Fitting a nanobody to a HigA antidote protein

How can a binder cover a patch of greasy side chains while also satisfying the polar groups among them? That is the problem posed by this site on a HigA family addiction module antidote protein from unclassified Candidatus Rokubacteria. Its helices and loops present leucine, phenylalanine, proline and alanine beside charged side chains and exposed backbone. All structures and binding effects described here are inferred by computation, not observed in experiments.

Target sequence: MKPRHPIHPGEILLEEFLRPAGLHQRQLAAKLGWTAAKLNELVKGKRGVTADSALDLAKALGTSPELWMNLQMMWDLRRAEIRRKAS

Starting nanobody: QVQLQESGGGLVEAGGSLRLSCLGSGLISSFRSVGWFRQAPGKEREFVASIISSDGRTNYADSVKGRFTISRDNAKNTVYLQMSSLKPEDTAVYYCAGLTSDITYVWGQGTQVTVSS

Co-folded model of the target and the binder:
């Protein structure tokens, strides 16, 4: 099944890790050593996941860093496909 | 720190039921939340269900709502995932995860669930 639209890594972070655990953004930001703004921008889809951010998330959340990089890659690829079709 | 061990996985026919268990090496109620994730071959790990220790609130992924139920039994130090109306797309390794009070996720090693048609 082809995805209907890409899911930003920040949406996965919010909907699979933060909300289900009752974990507030400020608590995770403090754990990561990030500003509240950096984490909020990620959750809102205004900031992407870099390799360094993926490593930080993986360490805190016990995931692989590839989880975050793959989500970012799929987001970037799908956004580029949409742009190219619209031109 | 408390460690988590899943059990109860196996092979089941579509439409069938299975109950997964997550046992803690220490008090599982000490986690802020305990939940289940799953990972199918070639896919990313995804959220399935969770239960918040302080108030018992549960959360479910849309794909499992109405079919799966998370519950806990503090006397047995165990969190359960009751799965019913199973579909081939539910085939995955299921992981138990706990969020500690100091914001660290603790993961079990996983249990395989295979749903045959």

Numbering runs sequentially along each chain, not by an antibody scheme. The nanobody uses all three binding loops (CDRs) as well as its framework, whose F37, E44, F47 and W107 meet target residues including F17, N70, E16 and G62, respectively. Each step makes one swap in the template, meaning the best nanobody so far, and is judged against it.

The first swap, D102N in CDR3, ranks worse. Aspartate and asparagine both hydrogen-bond to target K31 through their backbone, so the contacts do not explain the drop. Losing a negative charge in the vicinity of that lysine may be the cost.

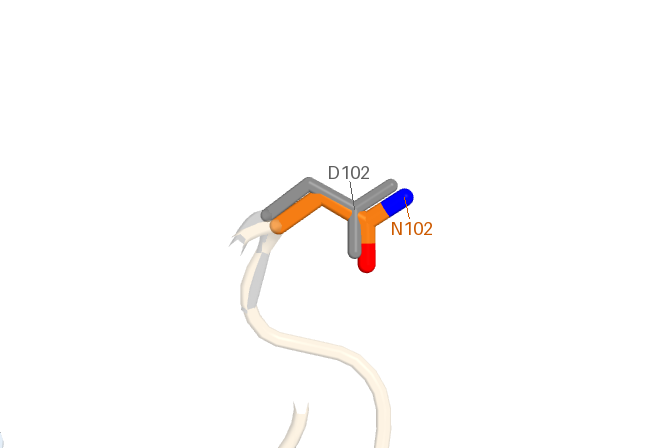
D102N is shown with the old side chain gray and the new one orange; target residues, blue in close-ups, are too distant to appear here. In every panel, a dashed line is a polar contact in that particular model; the text follows the consensus of the predictions, so the two can differ.

S50R, in CDR2, ranks far worse. The serine rests against target P20 and hydrogen-bonds to its backbone, whereas the arginine variant cannot be placed reliably on the target. A long, charged side chain probably overfills a space suited to a small hydroxyl.

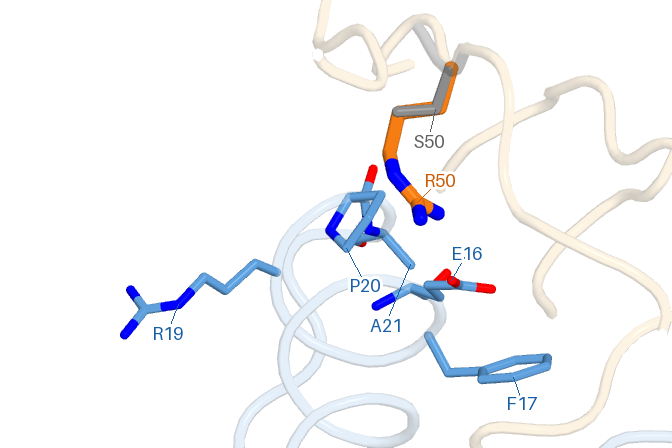
S50R is overlaid on the template's pose beside target E16, F17, R19, P20 and A21.

With S33Y in CDR1, the nanobody is less likely to bind, by the model. Serine lies against target A21, and with tyrosine the binding arrangement becomes uncertain. Touching an alanine takes a close approach, which a bulky ring may prevent.

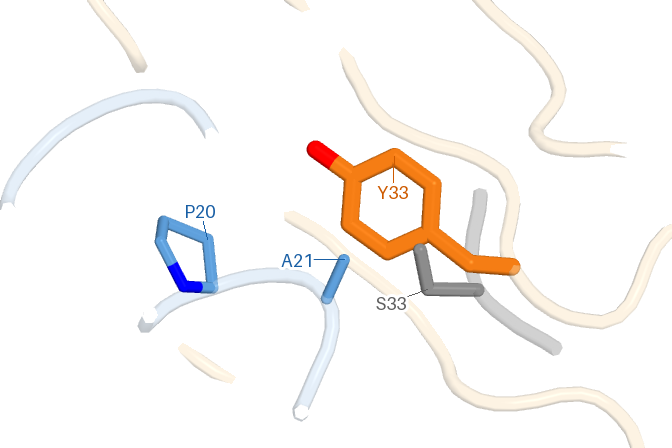
S33Y is shown with target P20 and A21.

S33Q, at the same position, ranks far worse. The serine's contact with target A21 gives way to a complex with no dependable geometry. Glutamine is polar and flexible, but may still be too long here.

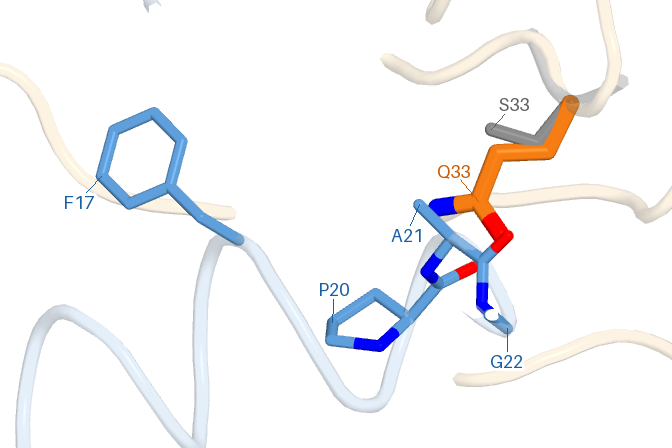
S33Q is laid onto the template's pose near target F17, P20, A21 and G22.

The next step, S50E, makes binding far less likely, by the model. No convincing arrangement replaces the serine's hydrogen bond and packing at target P20. Since both positive and negative side chains fare badly, size or the burial of any charge is a likelier cause than its sign.

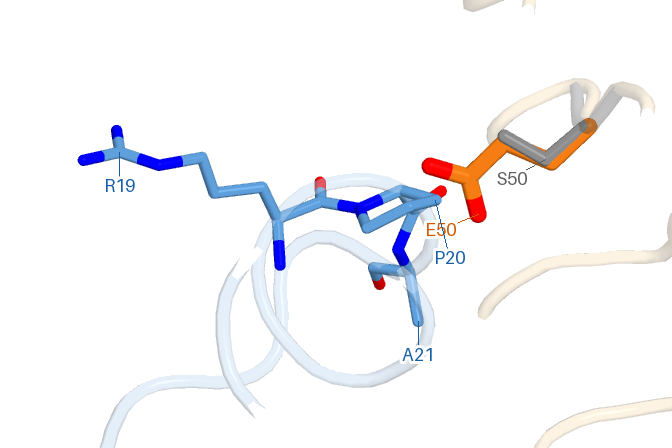
S50E is superimposed on the template's pose with target R19, P20 and A21.

In CDR3, I103Y ranks far worse. Isoleucine nestles against target L23 and K31, a lysine whose long carbon stem can serve as a greasy surface. The tyrosine variant has no trustworthy placement, perhaps because its long, flat ring cannot follow the same contour.

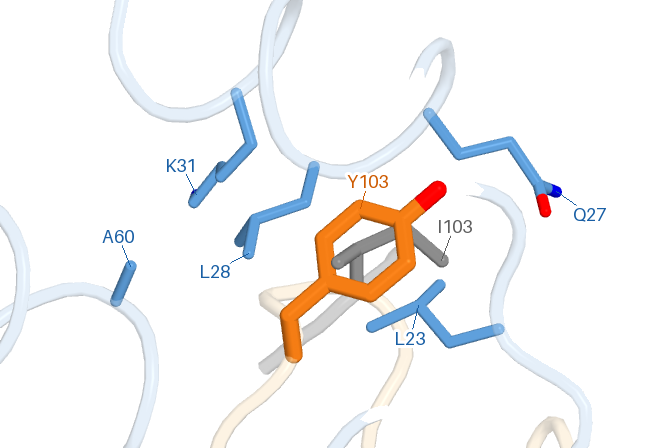
I103Y appears among target L23, Q27, L28, K31 and A60.

S50T ranks worse than the template. Threonine keeps both the serine's packing against target P20 and its hydrogen bond to that backbone, so no lost contact accounts for the result. Even an extra methyl group may crowd this spot.

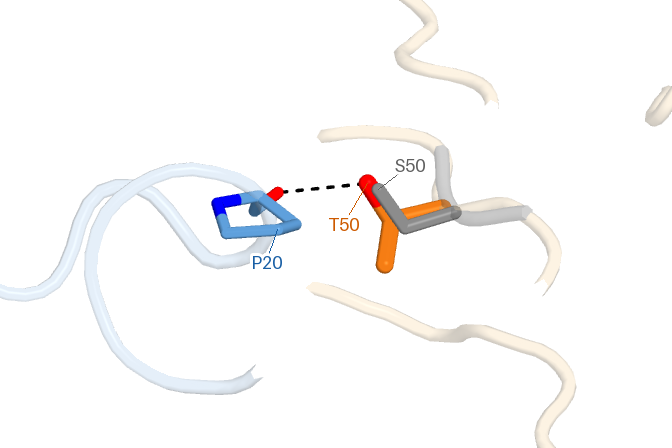
S50T is shown next to target P20.

D102Y leaves the nanobody less likely to bind, by the model. The hydrogen bond from its backbone to target K31 survives, and binder I52 gains contact with target P20. Tyrosine and asparagine both remove the aspartate's charge, which supports the idea of a longer-range attraction.

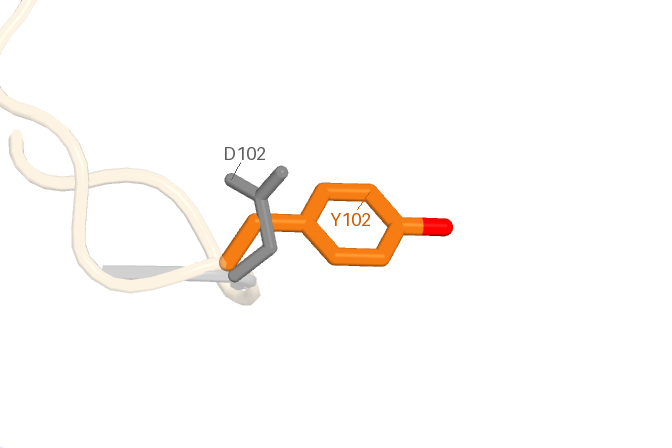
D102Y is shown with no target residue near enough to draw.

L99F, also in CDR3, ranks far worse. Leucine meets target L23 in a simple hydrophobic pairing, while the phenylalanine variant cannot be positioned with confidence. Both side chains are greasy, so the trouble is presumably size or shape.

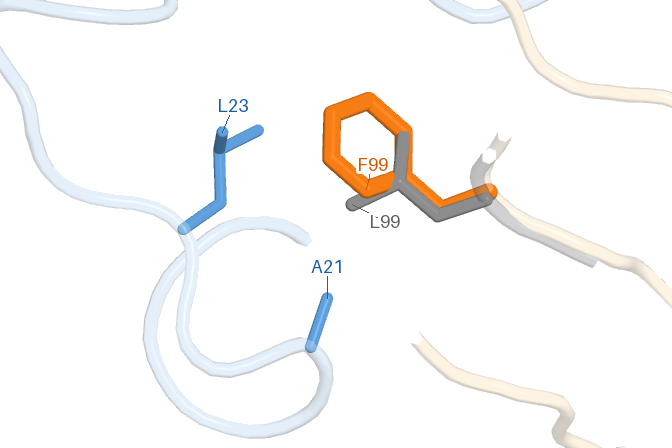
L99F is overlaid on the template's pose beside target A21 and L23.

The CDR3 swap Y105L ranks worse. Tyrosine lies against target F17 and L61 and hydrogen-bonds to the backbone of F17. Leucine touches both residues and makes a backbone-to-backbone hydrogen bond with target A60, but loses the bond to F17. Ring and hydroxyl disappear together, so this step cannot tell which matters.

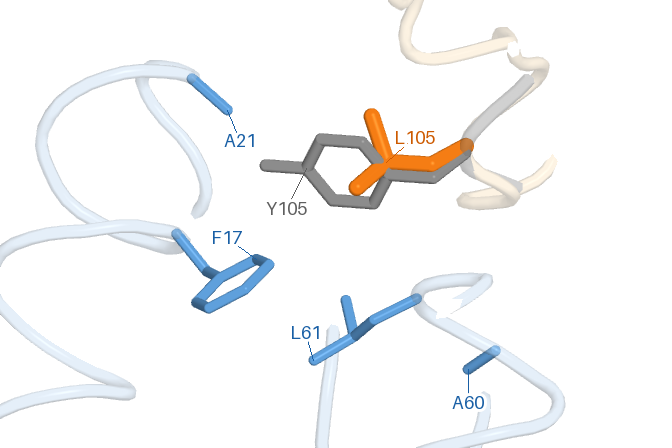
Y105L is drawn with target F17, A21, A60 and L61.

By the model, R32N in CDR1 is far less likely to bind. Arginine hydrogen-bonds to target Q27 and the backbone of target G22, whereas asparagine yields no reliable complex. Asparagine can also donate hydrogen bonds, but probably lacks the reach, and it carries no charge.

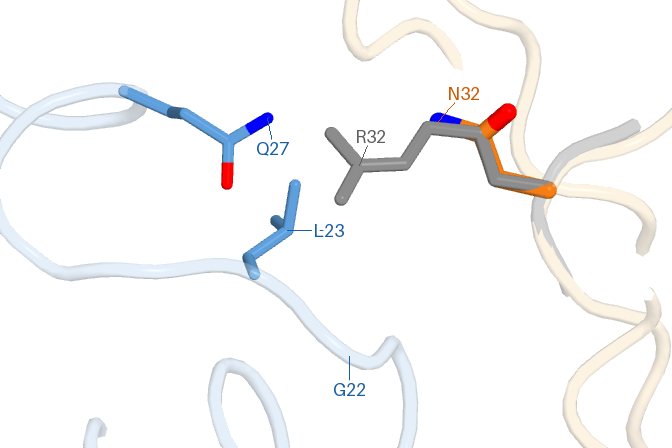
R32N is shown with target G22, L23 and Q27.

R32P also ranks far worse. Proline has no donor to replace the arginine's bonds to target G22 and Q27, and the nanobody's placement is again uncertain. Its ring may strain the loop, although losing a long, charged donor would explain both swaps here.

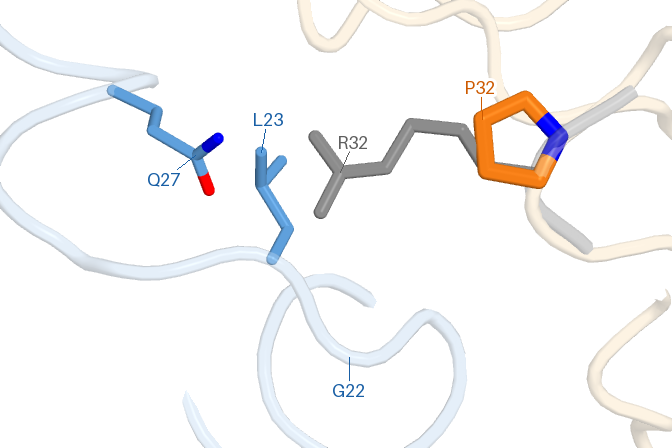
R32P is laid onto the template's pose near target G22, L23 and Q27.

R57K, in CDR2, ranks better and becomes the new template. Arginine only grazes target G22, and lysine makes no lasting contact with the target. The positive charge is retained on a smaller head group, but the contacts do not explain the gain. K57 is carried forward.

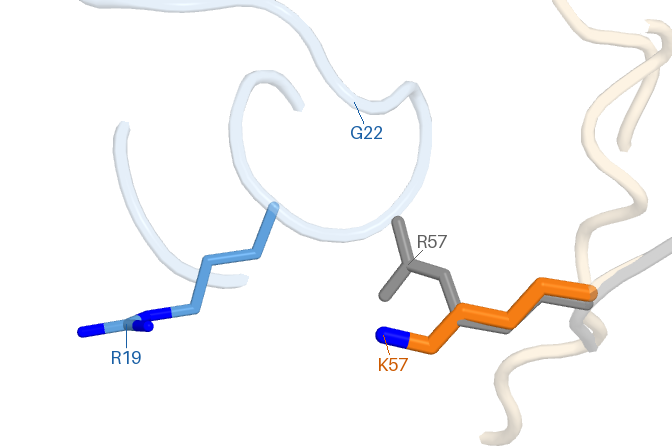
R57K appears with target R19 and G22.

On this template, S33K ranks far worse. Serine sits against target A21, but with lysine no clear binding arrangement emerges. Aromatic, neutral polar and charged replacements have now all lost ground here, pointing to their greater size as the shared problem.

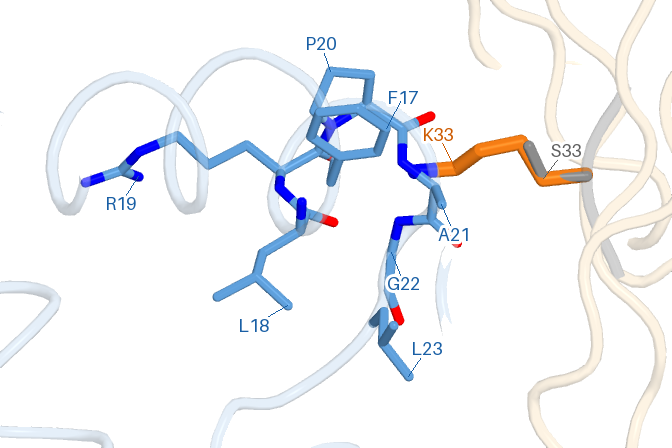
S33K is superimposed on the template's pose along target residues F17 through L23.

I103V makes the nanobody far less likely to bind, by the model. Valine still touches target L23 and K31 and adds target L28. Elsewhere, however, binder Y105 loses the backbone hydrogen bond it makes with target A60 in this template, and binder W107 loses its bond to the backbone of target G62. The shorter side chain may let CDR3 settle differently, pulling nearby residues out of position.

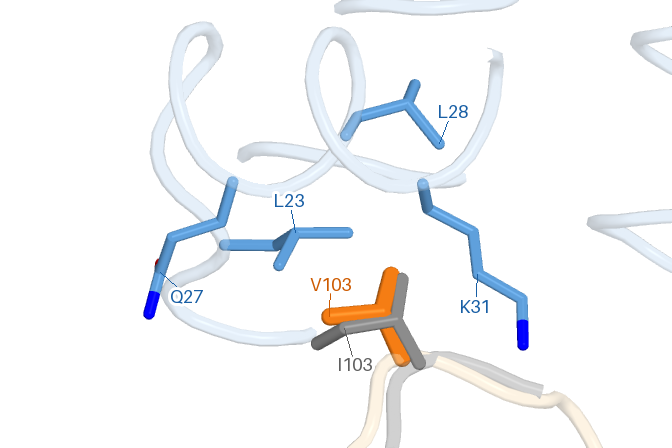
I103V is drawn among target L23, Q27, L28 and K31.

Y105F ranks better and joins K57 in the template. Phenylalanine gives up the hydrogen bond to the backbone of target F17, yet keeps the packing against target F17 and L61 and the backbone bond with target A60. It also reaches target A21, while binder I103 picks up target L28. Read alongside Y105L, this suggests that the ring is what counts, and that the hydroxyl's bond does not repay the cost of burying a polar group in greasy surroundings.

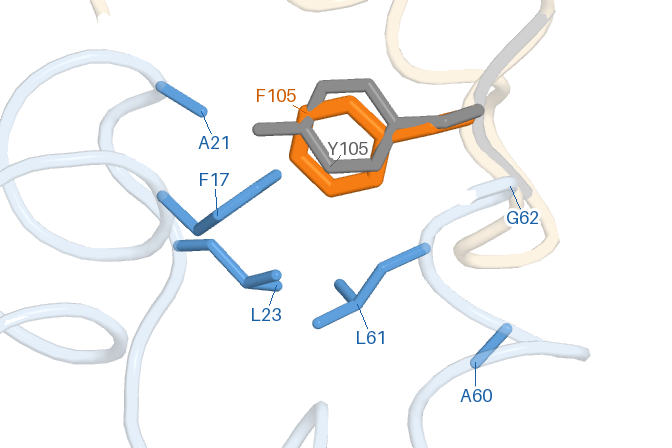
Y105F is shown with target F17, A21, L23, A60, L61 and G62.

N59L, in CDR2, ranks far worse. Asparagine leans on target P20, and the leucine variant cannot be placed reliably. A greasy side chain might seem a natural partner for proline, but the flat, polar amide may suit this spot better.

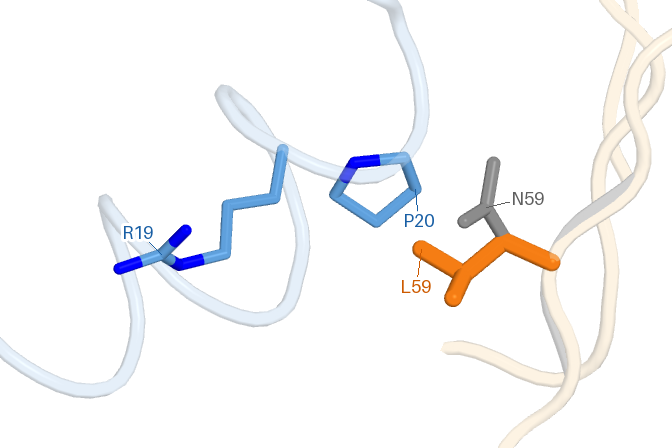
N59L is overlaid on the template's pose beside target R19 and P20.

The best design overall carries R57K and Y105F. It ranks far better than the starting nanobody, and its interface is predicted with moderate confidence.

Final nanobody: QVQLQESGGGLVEAGGSLRLSCLGSGLISSFRSVGWFRQAPGKEREFVASIISSDGKTNYADSVKGRFTISRDNAKNTVYLQMSSLKPEDTAVYYCAGLTSDITFVWGQGTQVTVSS

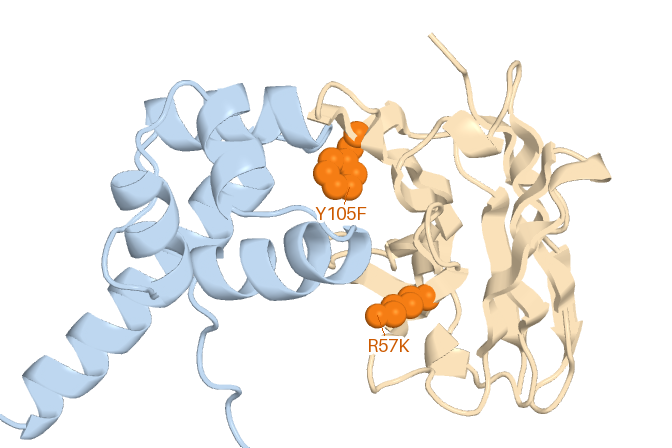
The whole final complex shows the target in pale blue and the nanobody in pale orange, with the R57K and Y105F side chains as orange spheres.

Against this target, the predictions favor a closely fitted hydrophobic CDR3. Binder position 105 does best with a plain aromatic ring against target F17, A21 and L61. Binder L99 covers target L23, while binder I103 spans target L23, L28 and K31. The nanobody's F37, E44, F47, I52, T104 and W107 also carry the interface, though their alternatives are untested.

Around that core, the predictions favor serines at binder positions 33 and 50, facing target A21 and P20, and asparagine at binder position 59. They also favor the long reach of binder R32 toward target Q27, a negative charge at binder position 102, and lysine over arginine at binder position 57. The changes to avoid in the nanobody are added bulk at 33 or 50, aromatic rings at 99 or 103, shorter side chains at 32 or 103, and leucine at 59 or 105.